A binder for this site on an acyl-CoA thioesterase from Myxococcota faces two kinds of chemistry side by side. A strand offers backbone hydrogen bonds amid several arginines, while the neighboring surface mixes aromatic and polar side chains. The binder has to fit both while paying for the water it displaces. All structures and binding effects described here are computed, so treat them as plausible estimates and not as measurements.

Target sequence: MSAAPRSVKVRFTVPFHHCDPLNVVWHGRYTEYFEVARTELFTSIALDVPAIRALGYKMFITDLRCRYMFPLHYGDKFEVTATIRESTPFIRVSYEVENLTHKRKSARASTTLATTDAHGRLFPETPDALLSRIHA

Starting binder, a 72-residue minibinder: SREERRRRAERAARAVRDRLEAQGIDPHDFAVRYDPDGEDGEPEFDLFLLSDDPEVRERIPRAFLEAVAQYQ

Predicted starting complex, target first:
């Protein structure tokens, strides 16, 4: 039996300026929701951007997956759950978006993060320094 | 059938790619795949980023997410 994966939940309310004329969130905005949740997740395990830089690394998203199931409208409350699903050879973070106002799953997504040195050269696997923080 | 699902997958991926190209995004900077048997057997779109340019890496994911929403 493995330990529970690292996860955070972040709550939002849909602001007016995120929406198209039909009061539906412009879907490009989801990158911002994912980024906020991912940042909070990594901060909770001491792998925020300054910590990664201090170790001599950079991280880059190599791929993104997504599927939409139900929209977010102006004024809706929603929750993004970001979870580390895989840590080697690359870090994969999943995102579950739940529309709390309508009690419906809104979207599922994931991002894969590769680690590079300070000059951008790709490591073939997540460095042990990062793995130790993820699994601590 | 499996072949019909594959053909739909190829058309779906092409539709999203075409939307990104219509926005002036360089086709050498990304790849799109539609995986009909994605995680947990639920179909989903995959974007692969093929450029290390920071501006490209920020712009393409935003455009991709909108294109997928418009397809679905």
């Amino acid at each position: 039996m493995s330990a529970a994966p690292r996860s955070v939940k972040v709550r939002f309310t849909v602001p007016f300026h995120h929406c198209d004329p039909l009061n539906v969130v412009w879907h490009g905005r989801y990158t911002e929701y994912f980024e906020v949740a991912r940042t909070e997740l990594f901060t909770s395990i001491a792998l925020d951007v300054p910590a990664i830089r201090a170790l001599g690394y950079k991280m880059f998203i190599t791929d993104l997956r997504c599927r939409y199931m139900f929209p977010l409208h102006y004024g809706d409350k929603f929750e993004v759950t970001a979870t580390i699903r895989e840590s080697t050879p690359f870090i994969r973070v999943s995102y579950e978006v739940e529309n709390l106002t309508h009690k419906r799953k809104s979207a599922r997504a994931s991002t894969t993060l590769a680690t590079t040195d300070a000059h951008g050269r790709l490591f073939p696997e997540t460095p042990d320094a990062l793995l130790s923080r993820i699994h601590a | 059938s499996r072949e019909e699902r594959r053909r739909r997958a190829e058309r779906a991926a092409r539709a999203v790619r075409d939307r990104l190209e219509a926005q002036g995004i360089d086709p050498h900077d990304f790849a799109v795949r539609y995986d009909p048997d994605g995680e947990d057997g639920e179909p989903e779109f995959d974007l692969f980023l093929l450029s290390d340019d920071p501006e490209v890496r920020e712009r393409i994911p935003r455009a991709f997410l909108e294109a997928v929403a418009q397809y679905q």

The binder's second strand pairs with target Thr62, Leu64 and Cys66. Its second helix lies against target residues from Trp26 to Glu32 and against Tyr68, and an acidic loop faces target arginines. Each step alters the incumbent, the best design so far, and is judged against it. Substitutions always belong to the binder.

## Step 1: Glu21Val

Binding with Glu21Val is predicted to hold about level. Position 21 lies in the binder's first helix, where neither glutamate nor valine keeps a contact with the target, which probably explains why losing the charge matters so little. The starting design remains the incumbent.

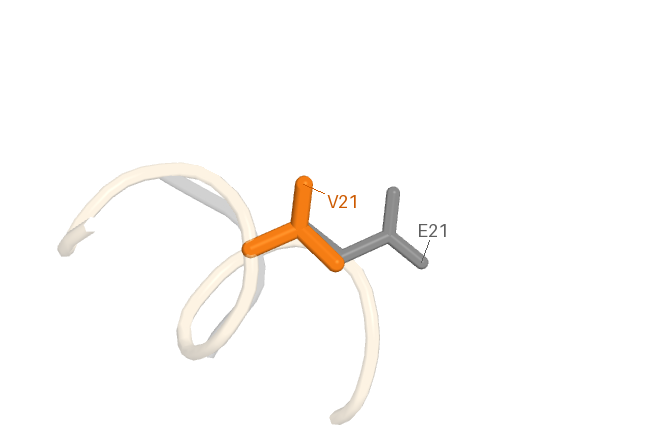
Glu21Val, with the old side chain gray and the new one orange; target residues, blue in these close-ups, are too distant to appear here. Here and below, any dashes link polar atoms that lie close in one sampled model; only those that persist from model to model count as bonds in the text.

## Step 2: Leu65Phe/Glu66Met

After Leu65Phe/Glu66Met, predicted binding is worse than the incumbent's. Both positions are in the second helix. Phenylalanine reaches target Phe34 and Tyr68 but gives up leucine's packing against Tyr30 and Leu64. Methionine lies along target Trp26, His27 and Gly28, without glutamate's hydrogen bond to the His27 backbone. Either exchange could be costly, and neither is kept.

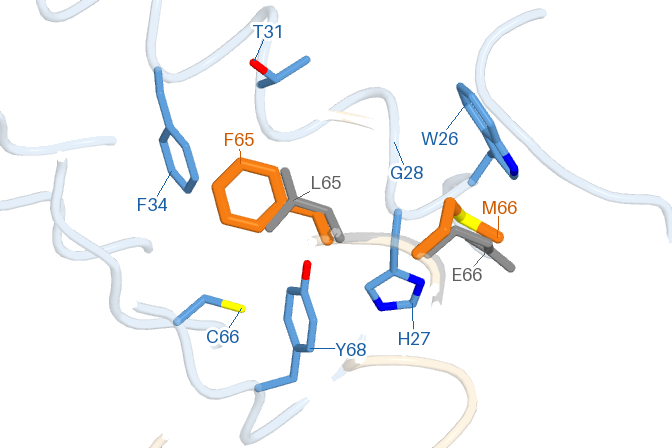
Leu65Phe/Glu66Met with target Trp26, His27, Gly28, Thr31, Phe34, Cys66 and Tyr68.

## Step 3: Phe48Ile/Phe64Ile

Phe48Ile/Phe64Ile brings a large loss in predicted affinity, and the variant cannot be placed reliably on the target. Binder Phe48, in the pairing strand, rests on target Asp63, while Phe64, in the second helix, covers target Leu64 and Cys66. Isoleucine is also hydrophobic, but it may not replace the reach of a flat ring at one or both positions. The phenylalanines stay.

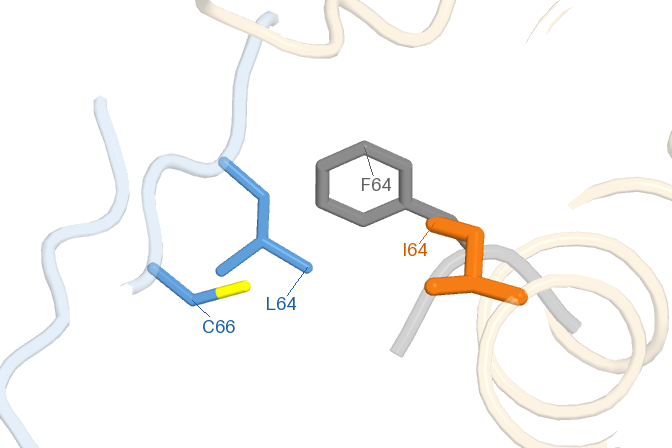
Phe64Ile overlaid on the earlier pose, beside target Leu64 and Cys66.

## Step 4: Pro61Ile/Glu66Ala

Against the target, Pro61Ile/Glu66Ala is predicted to perform far better than the incumbent. In the second helix, proline only grazes target Thr31 and Leu64, whereas isoleucine settles against Thr31. Alanine keeps the contact with target Trp26 but drops the hydrogen bond to His27. Nearby, binder Leu65 trades target Leu64 for Phe34, and binder Arg62 comes close to the like-charged target Arg29.

Isoleucine may supply useful nonpolar surface, and alanine, which favors helices, may spare the cost of drying out a carboxylate. Their shares cannot be separated. Both are carried forward in the new incumbent.

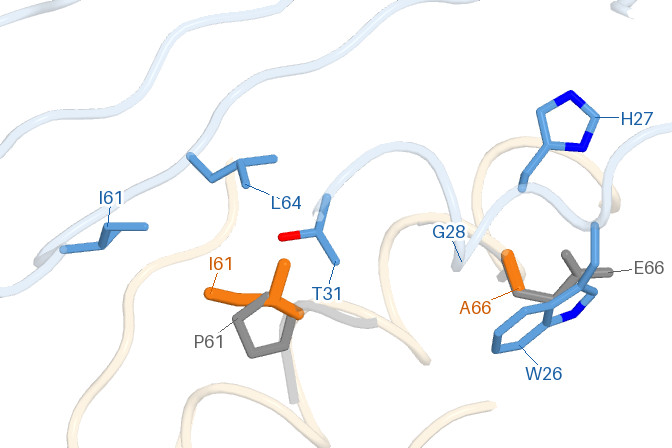
Pro61Ile/Glu66Ala with target Trp26, His27, Gly28, Thr31, Ile61 and Leu64.

## Step 5: Arg57Leu

For Arg57Leu, the prediction is weakened binding. Arg57, in the second helix, lies against target Phe60, a natural partner for its long chain and flat, charged tip. Leucine loses that contact and merely brushes target Ile61, so it may be too short. Binder Ile61 also leaves target Thr31. The incumbent stands.

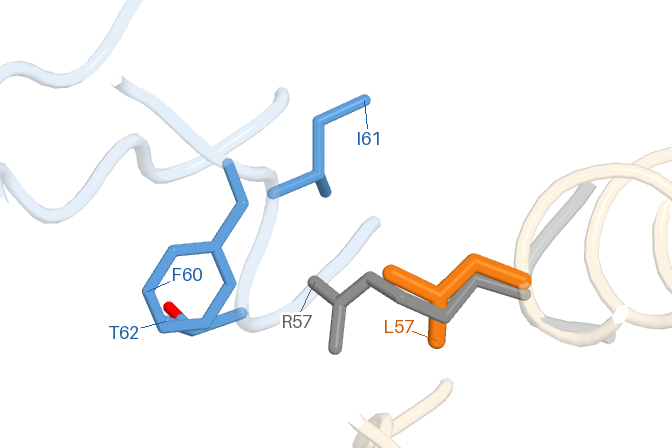
Arg57Leu near target Phe60, Ile61 and Thr62.

## Step 6: Arg57Lys

Next to the incumbent, Arg57Lys is predicted to be weaker. Lysine preserves the charge yet only skims target Phe60 and Ile61, and binder Ile61 again loses target Thr31. Together with the leucine result, this suggests that arginine's shape matters, with neither charge nor a greasy chain sufficient alone. Arg57 is retained.

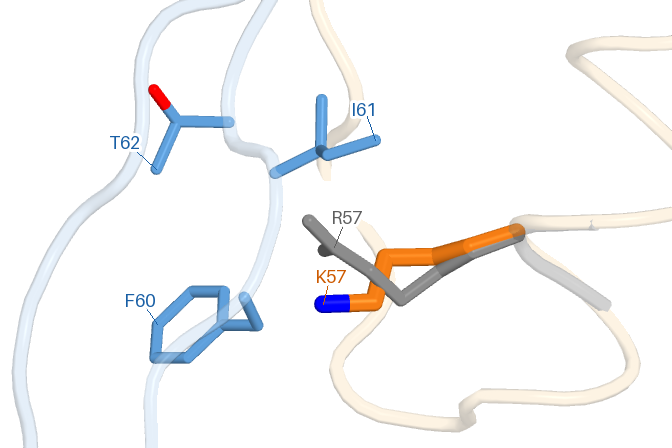
Arg57Lys near target Phe60, Ile61 and Thr62.

## Step 7: Glu42Asp/Arg57Ser

Modelled binding worsens with Glu42Asp/Arg57Ser. In the binder's loop, aspartate keeps glutamate's packing on target Arg67 and adds a salt bridge to Arg108. Serine, however, has no lasting target contact, leaving Phe60 without its partner. That fits the previous two steps, although this pair cannot assign the loss to serine alone. Both are discarded.

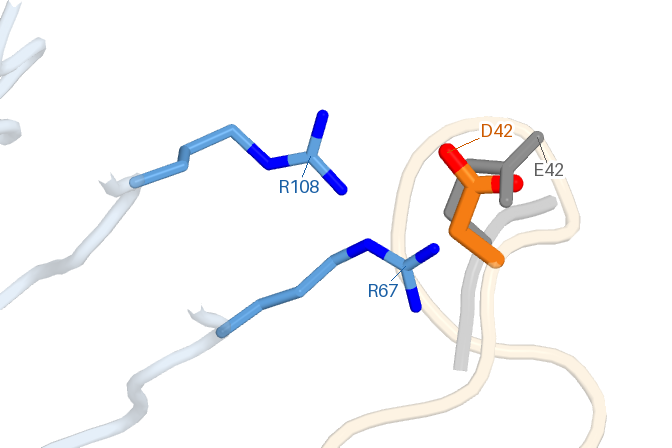
Glu42Asp with target Arg67 and Arg108.

## Step 8: Glu42Gln/Leu49Tyr

After Glu42Gln/Leu49Tyr, expected binding is far below the incumbent's, and no dependable bound arrangement emerges. Binder Leu49 packs against target Ile61 while its backbone pairs with Thr62, so a bulky tyrosine might disturb that end of the strand. Glutamine also removes a negative charge beside target Arg67. The cause is unresolved, and the incumbent stays.

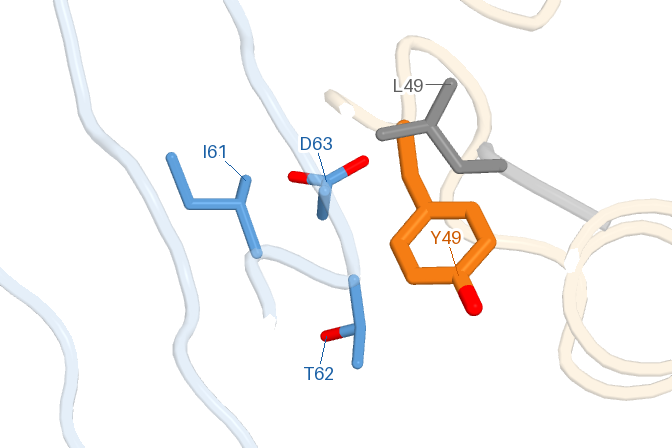
Leu49Tyr beside target Ile61, Thr62 and Asp63.

## Step 9: Glu44Asn/Arg62Asn

Glu44Asn/Arg62Asn shows a large drop in computed affinity. In the pairing strand, Glu44 lies against target Arg65 and forms a salt bridge with Arg108. In the second helix, Arg62 rests on target Trp26 and forms a salt bridge with Glu32. The shorter, neutral asparagines make only glancing contacts, so both charge pairs disappear. Neither is adopted.

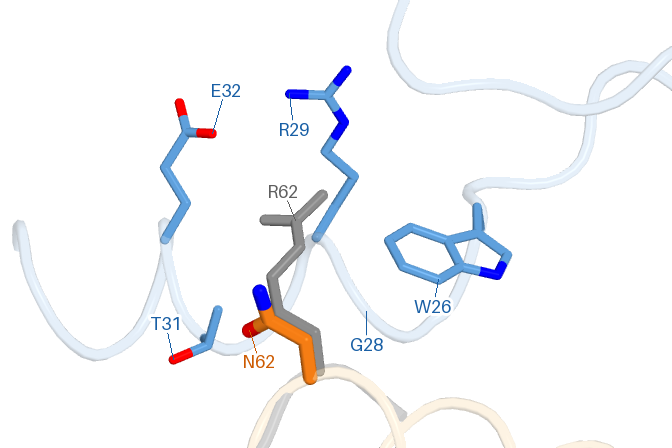
Arg62Asn, one of this step's substitutions, with target Trp26, Gly28, Arg29, Thr31 and Glu32.

## Step 10: Arg62Asn

On its own, Arg62Asn is predicted to perform far worse than the incumbent. Asparagine again just grazes target Trp26, Gly28 and Thr31. Arginine's packing on Trp26 and its salt bridge to Glu32 apparently outweigh any repulsion from target Arg29. This substitution is enough for a large loss, so the previous step says little about Glu44. Arg62 stays.

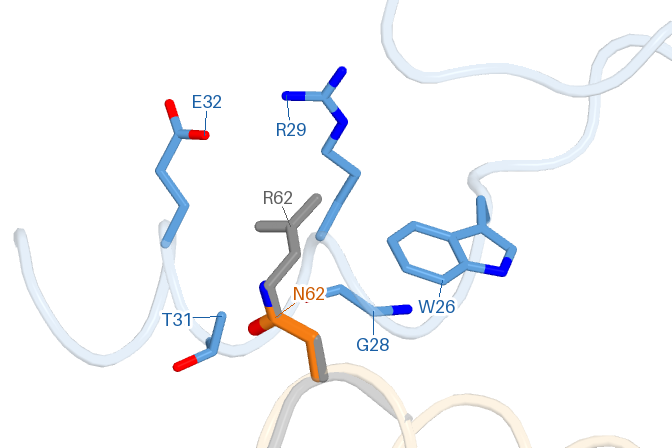
Arg62Asn alone, with target Trp26, Gly28, Arg29, Thr31 and Glu32.

## Step 11: Leu49Val

The forecast for Leu49Val is weakened binding. Valine suits strands and preserves the backbone hydrogen bond to target Thr62, but its side chain packs on Thr62 instead of reaching target Ile61. Leucine's extra length seems to secure the better hydrophobic partner, and it is kept.

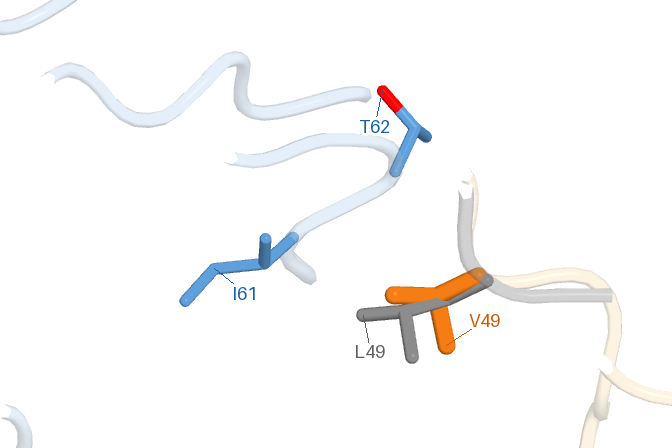
Leu49Val beside target Ile61 and Thr62.

## Step 12: Glu58Asp/Ala66Val

Glu58Asp/Ala66Val comes out roughly equivalent to the incumbent in predicted binding. Either acid at helix position 58 makes only marginal contact with target Thr31. Valine keeps target Trp26 and adds His27, with no net benefit for the pair, so the incumbent stays.

Notice that binder Ile61 loses target Thr31 here too. That contact also vanishes in many weaker variants, but its absence alone is evidently a poor explanation for them.

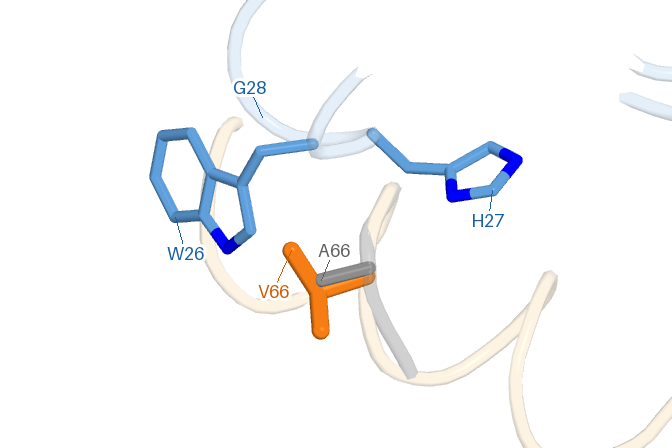
Ala66Val with target Trp26, His27 and Gly28.

## Step 13: Glu39Phe/Glu42Leu

Binding is predicted to worsen with Glu39Phe/Glu42Leu. Loop residue Glu39 forms a salt bridge with target Arg92 and a backbone hydrogen bond to Arg108. Phenylalanine replaces these with packing on Arg108, while leucine keeps the contact with target Arg67. Nonpolar contact is probably a poor trade for negative charge on so basic a surface. Both glutamates remain.

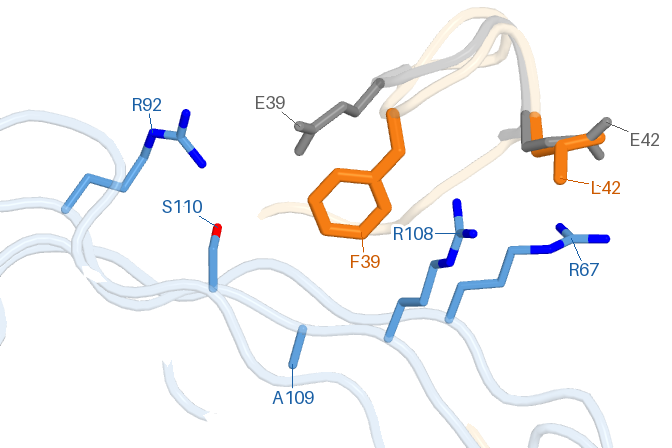
Glu39Phe/Glu42Leu with target Arg67, Arg92 and Arg108.

## Step 14: Leu65Glu/Ala69Glu

After Leu65Glu/Ala69Glu, modelled binding is far poorer than the incumbent's, with no trustworthy placement of the binder. Binder Leu65 nestles among target Tyr30, Thr31, Phe34 and Cys66, and Ala69, a helical turn later, meets His27 and Tyr68. Carboxylates here would probably lose water without finding adequate partners. The pair is dropped.

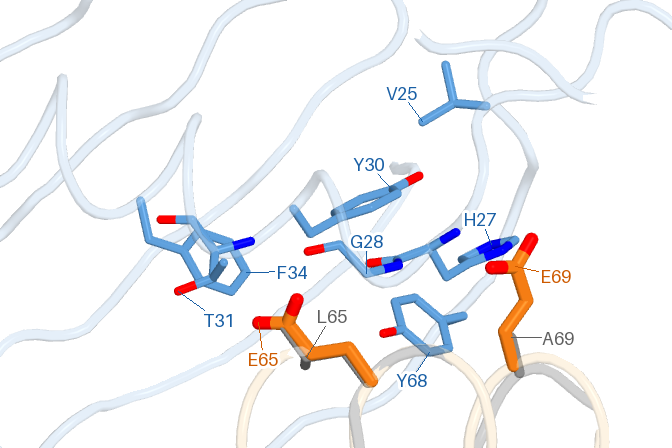
Leu65Glu/Ala69Glu overlaid on the earlier pose, with target His27, Tyr30, Thr31, Phe34 and Tyr68.

## Step 15: Ile61Arg

Ile61Arg causes a large loss in predicted affinity, and its position on the target becomes uncertain. The binder's isoleucine sits against target Thr31, near Leu64. A long, charged side chain plausibly lacks both room and a compensating charge there, though no reliable structure confirms this. Isoleucine stays.

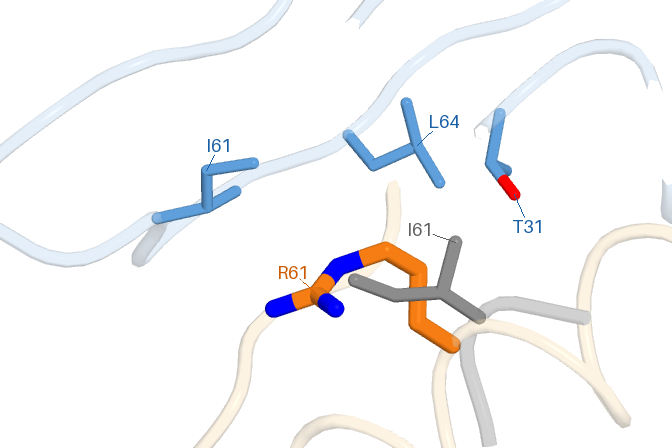
Ile61Arg near target Thr31, Ile61 and Leu64.

## Step 16: Ile61Gln/Gln72Ile

The Ile61Gln/Gln72Ile variant is expected to perform worse than the incumbent. Glutamine at 61 packs on target Leu64 instead of Thr31. At the binder's end, Gln72 lies against target Tyr68 and hydrogen-bonds to its backbone, whereas isoleucine holds no contact. Burying a polar group or losing that terminal anchor could each be responsible. Neither substitution is kept.

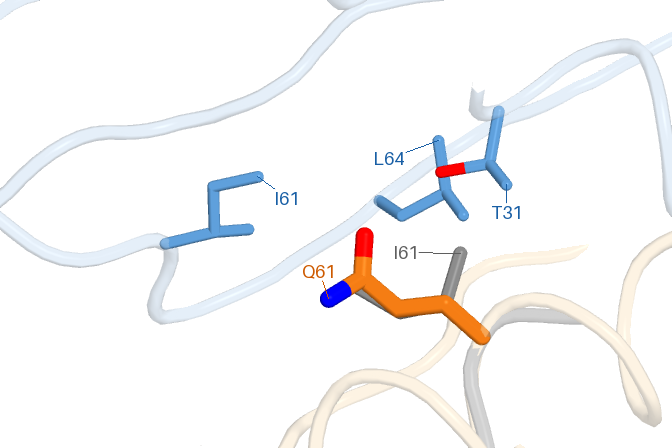
Ile61Gln near target Thr31, Ile61 and Leu64.

## Step 17: Glu42Ser/Ala66Leu

For Glu42Ser/Ala66Leu, the prediction is greatly weakened binding. Serine still touches target Arg67 but lacks the charge. Leucine loses alanine's packing on target Trp26 and only brushes His27 and Gly28. Since valine is tolerated in step 12, leucine may exceed the space available, but these modest contact changes do not fully explain so large a loss. The incumbent stands.

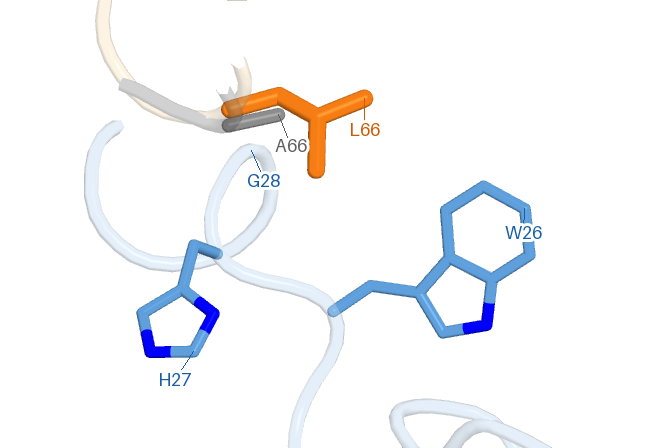
Ala66Leu with target Trp26, His27 and Gly28.

## Step 18: Leu65Tyr

Compared with the incumbent, Leu65Tyr is predicted to be far weaker. Tyrosine keeps target Thr31, Phe34, Cys66 and the backbone hydrogen bond to Tyr68, but exchanges Tyr30 for Leu64. Phenylalanine also loses Tyr30 in step 2. The pocket seems to fit leucine better than a rigid ring, and the hydroxyl may add a burial cost. Leu65 is retained.

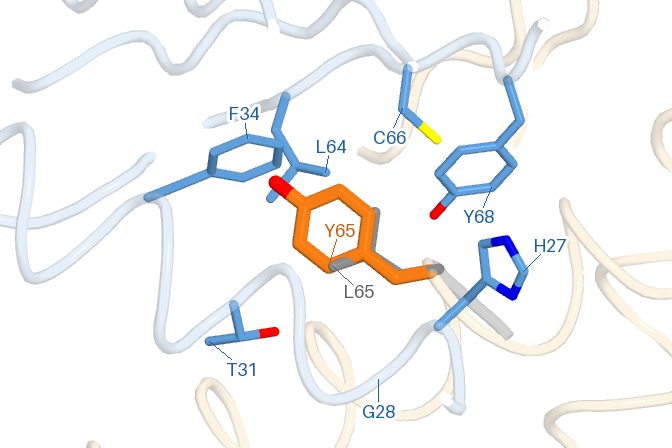
Leu65Tyr with target His27, Gly28, Thr31, Phe34, Leu64, Cys66 and Tyr68.

## Step 19: Asp46Val

Predicted binding improves with Asp46Val. In the pairing strand, aspartate packs on target Arg65 and forms a salt bridge with it. Valine keeps the packing, while Asp35, in the binder's first strand, takes up a salt bridge to the same arginine. Valine favors strand geometry more than aspartate does, so it may steady the pairing while a neighbor supplies the charge. It is carried forward.

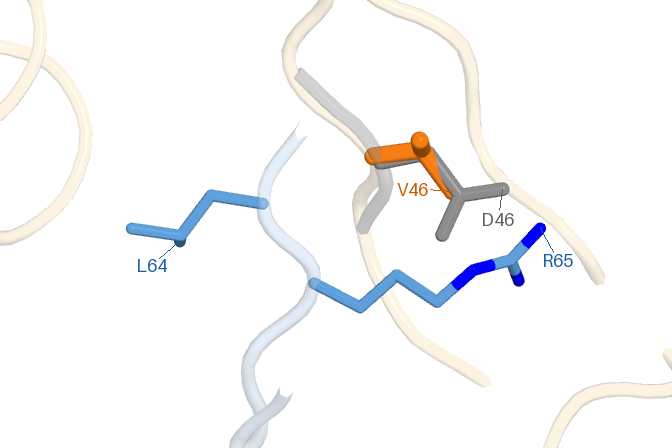
Asp46Val beside target Leu64 and Arg65.

## What the target wants

The best design overall carries Asp46Val/Pro61Ile/Glu66Ala. It is predicted to bind far better than the start, with a confidently modelled interface.

Final binder: SREERRRRAERAARAVRDRLEAQGIDPHDFAVRYDPDGEDGEPEFVLFLLSDDPEVRERIIRAFLAAVAQYQ

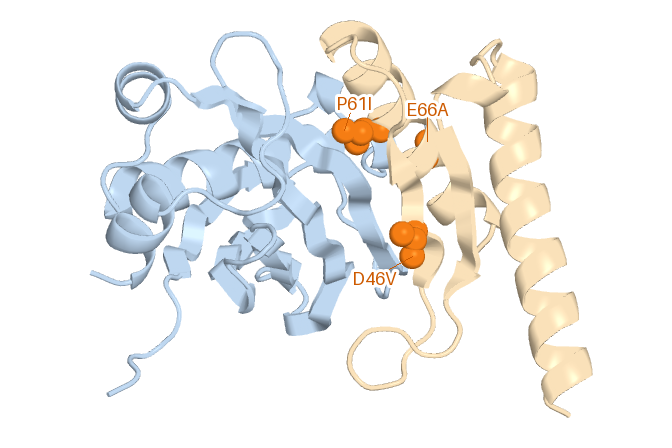
The final complex, with the target pale blue, the binder pale orange and the side chains changed from the start as orange spheres.

The predictions favor a strand in which binder Phe45, Leu47 and Leu49 pair with the backbone of target Cys66, Leu64 and Thr62. Valine suits binder position 46, and leucine at 49 reaches target Ile61. Around this strand, binder Asp35, Glu39, Asp40 and Glu44 form salt bridges with target Arg65, Arg92 and Arg108, although their individual worth is untested.

On the binder's helix, they favor close nonpolar fit: isoleucine at 61, leucine at 65, and small residues at 66 and 69. Binder Phe48 and Phe64 are best kept, with the caveat that they are tested only together. Arginine is preferred at binder position 57, against target Phe60, and at 62, against target Trp26 and Glu32. Binder Gln72 completes the interface at target Tyr68.

The predictions argue against charge at binder position 61, rings at 65, and replacing either arginine with a shorter residue. On the less certain evidence of paired substitutions, they also discourage acids at 65 and 69, bulk at 49 and 66, and stripping negative charge from the loop.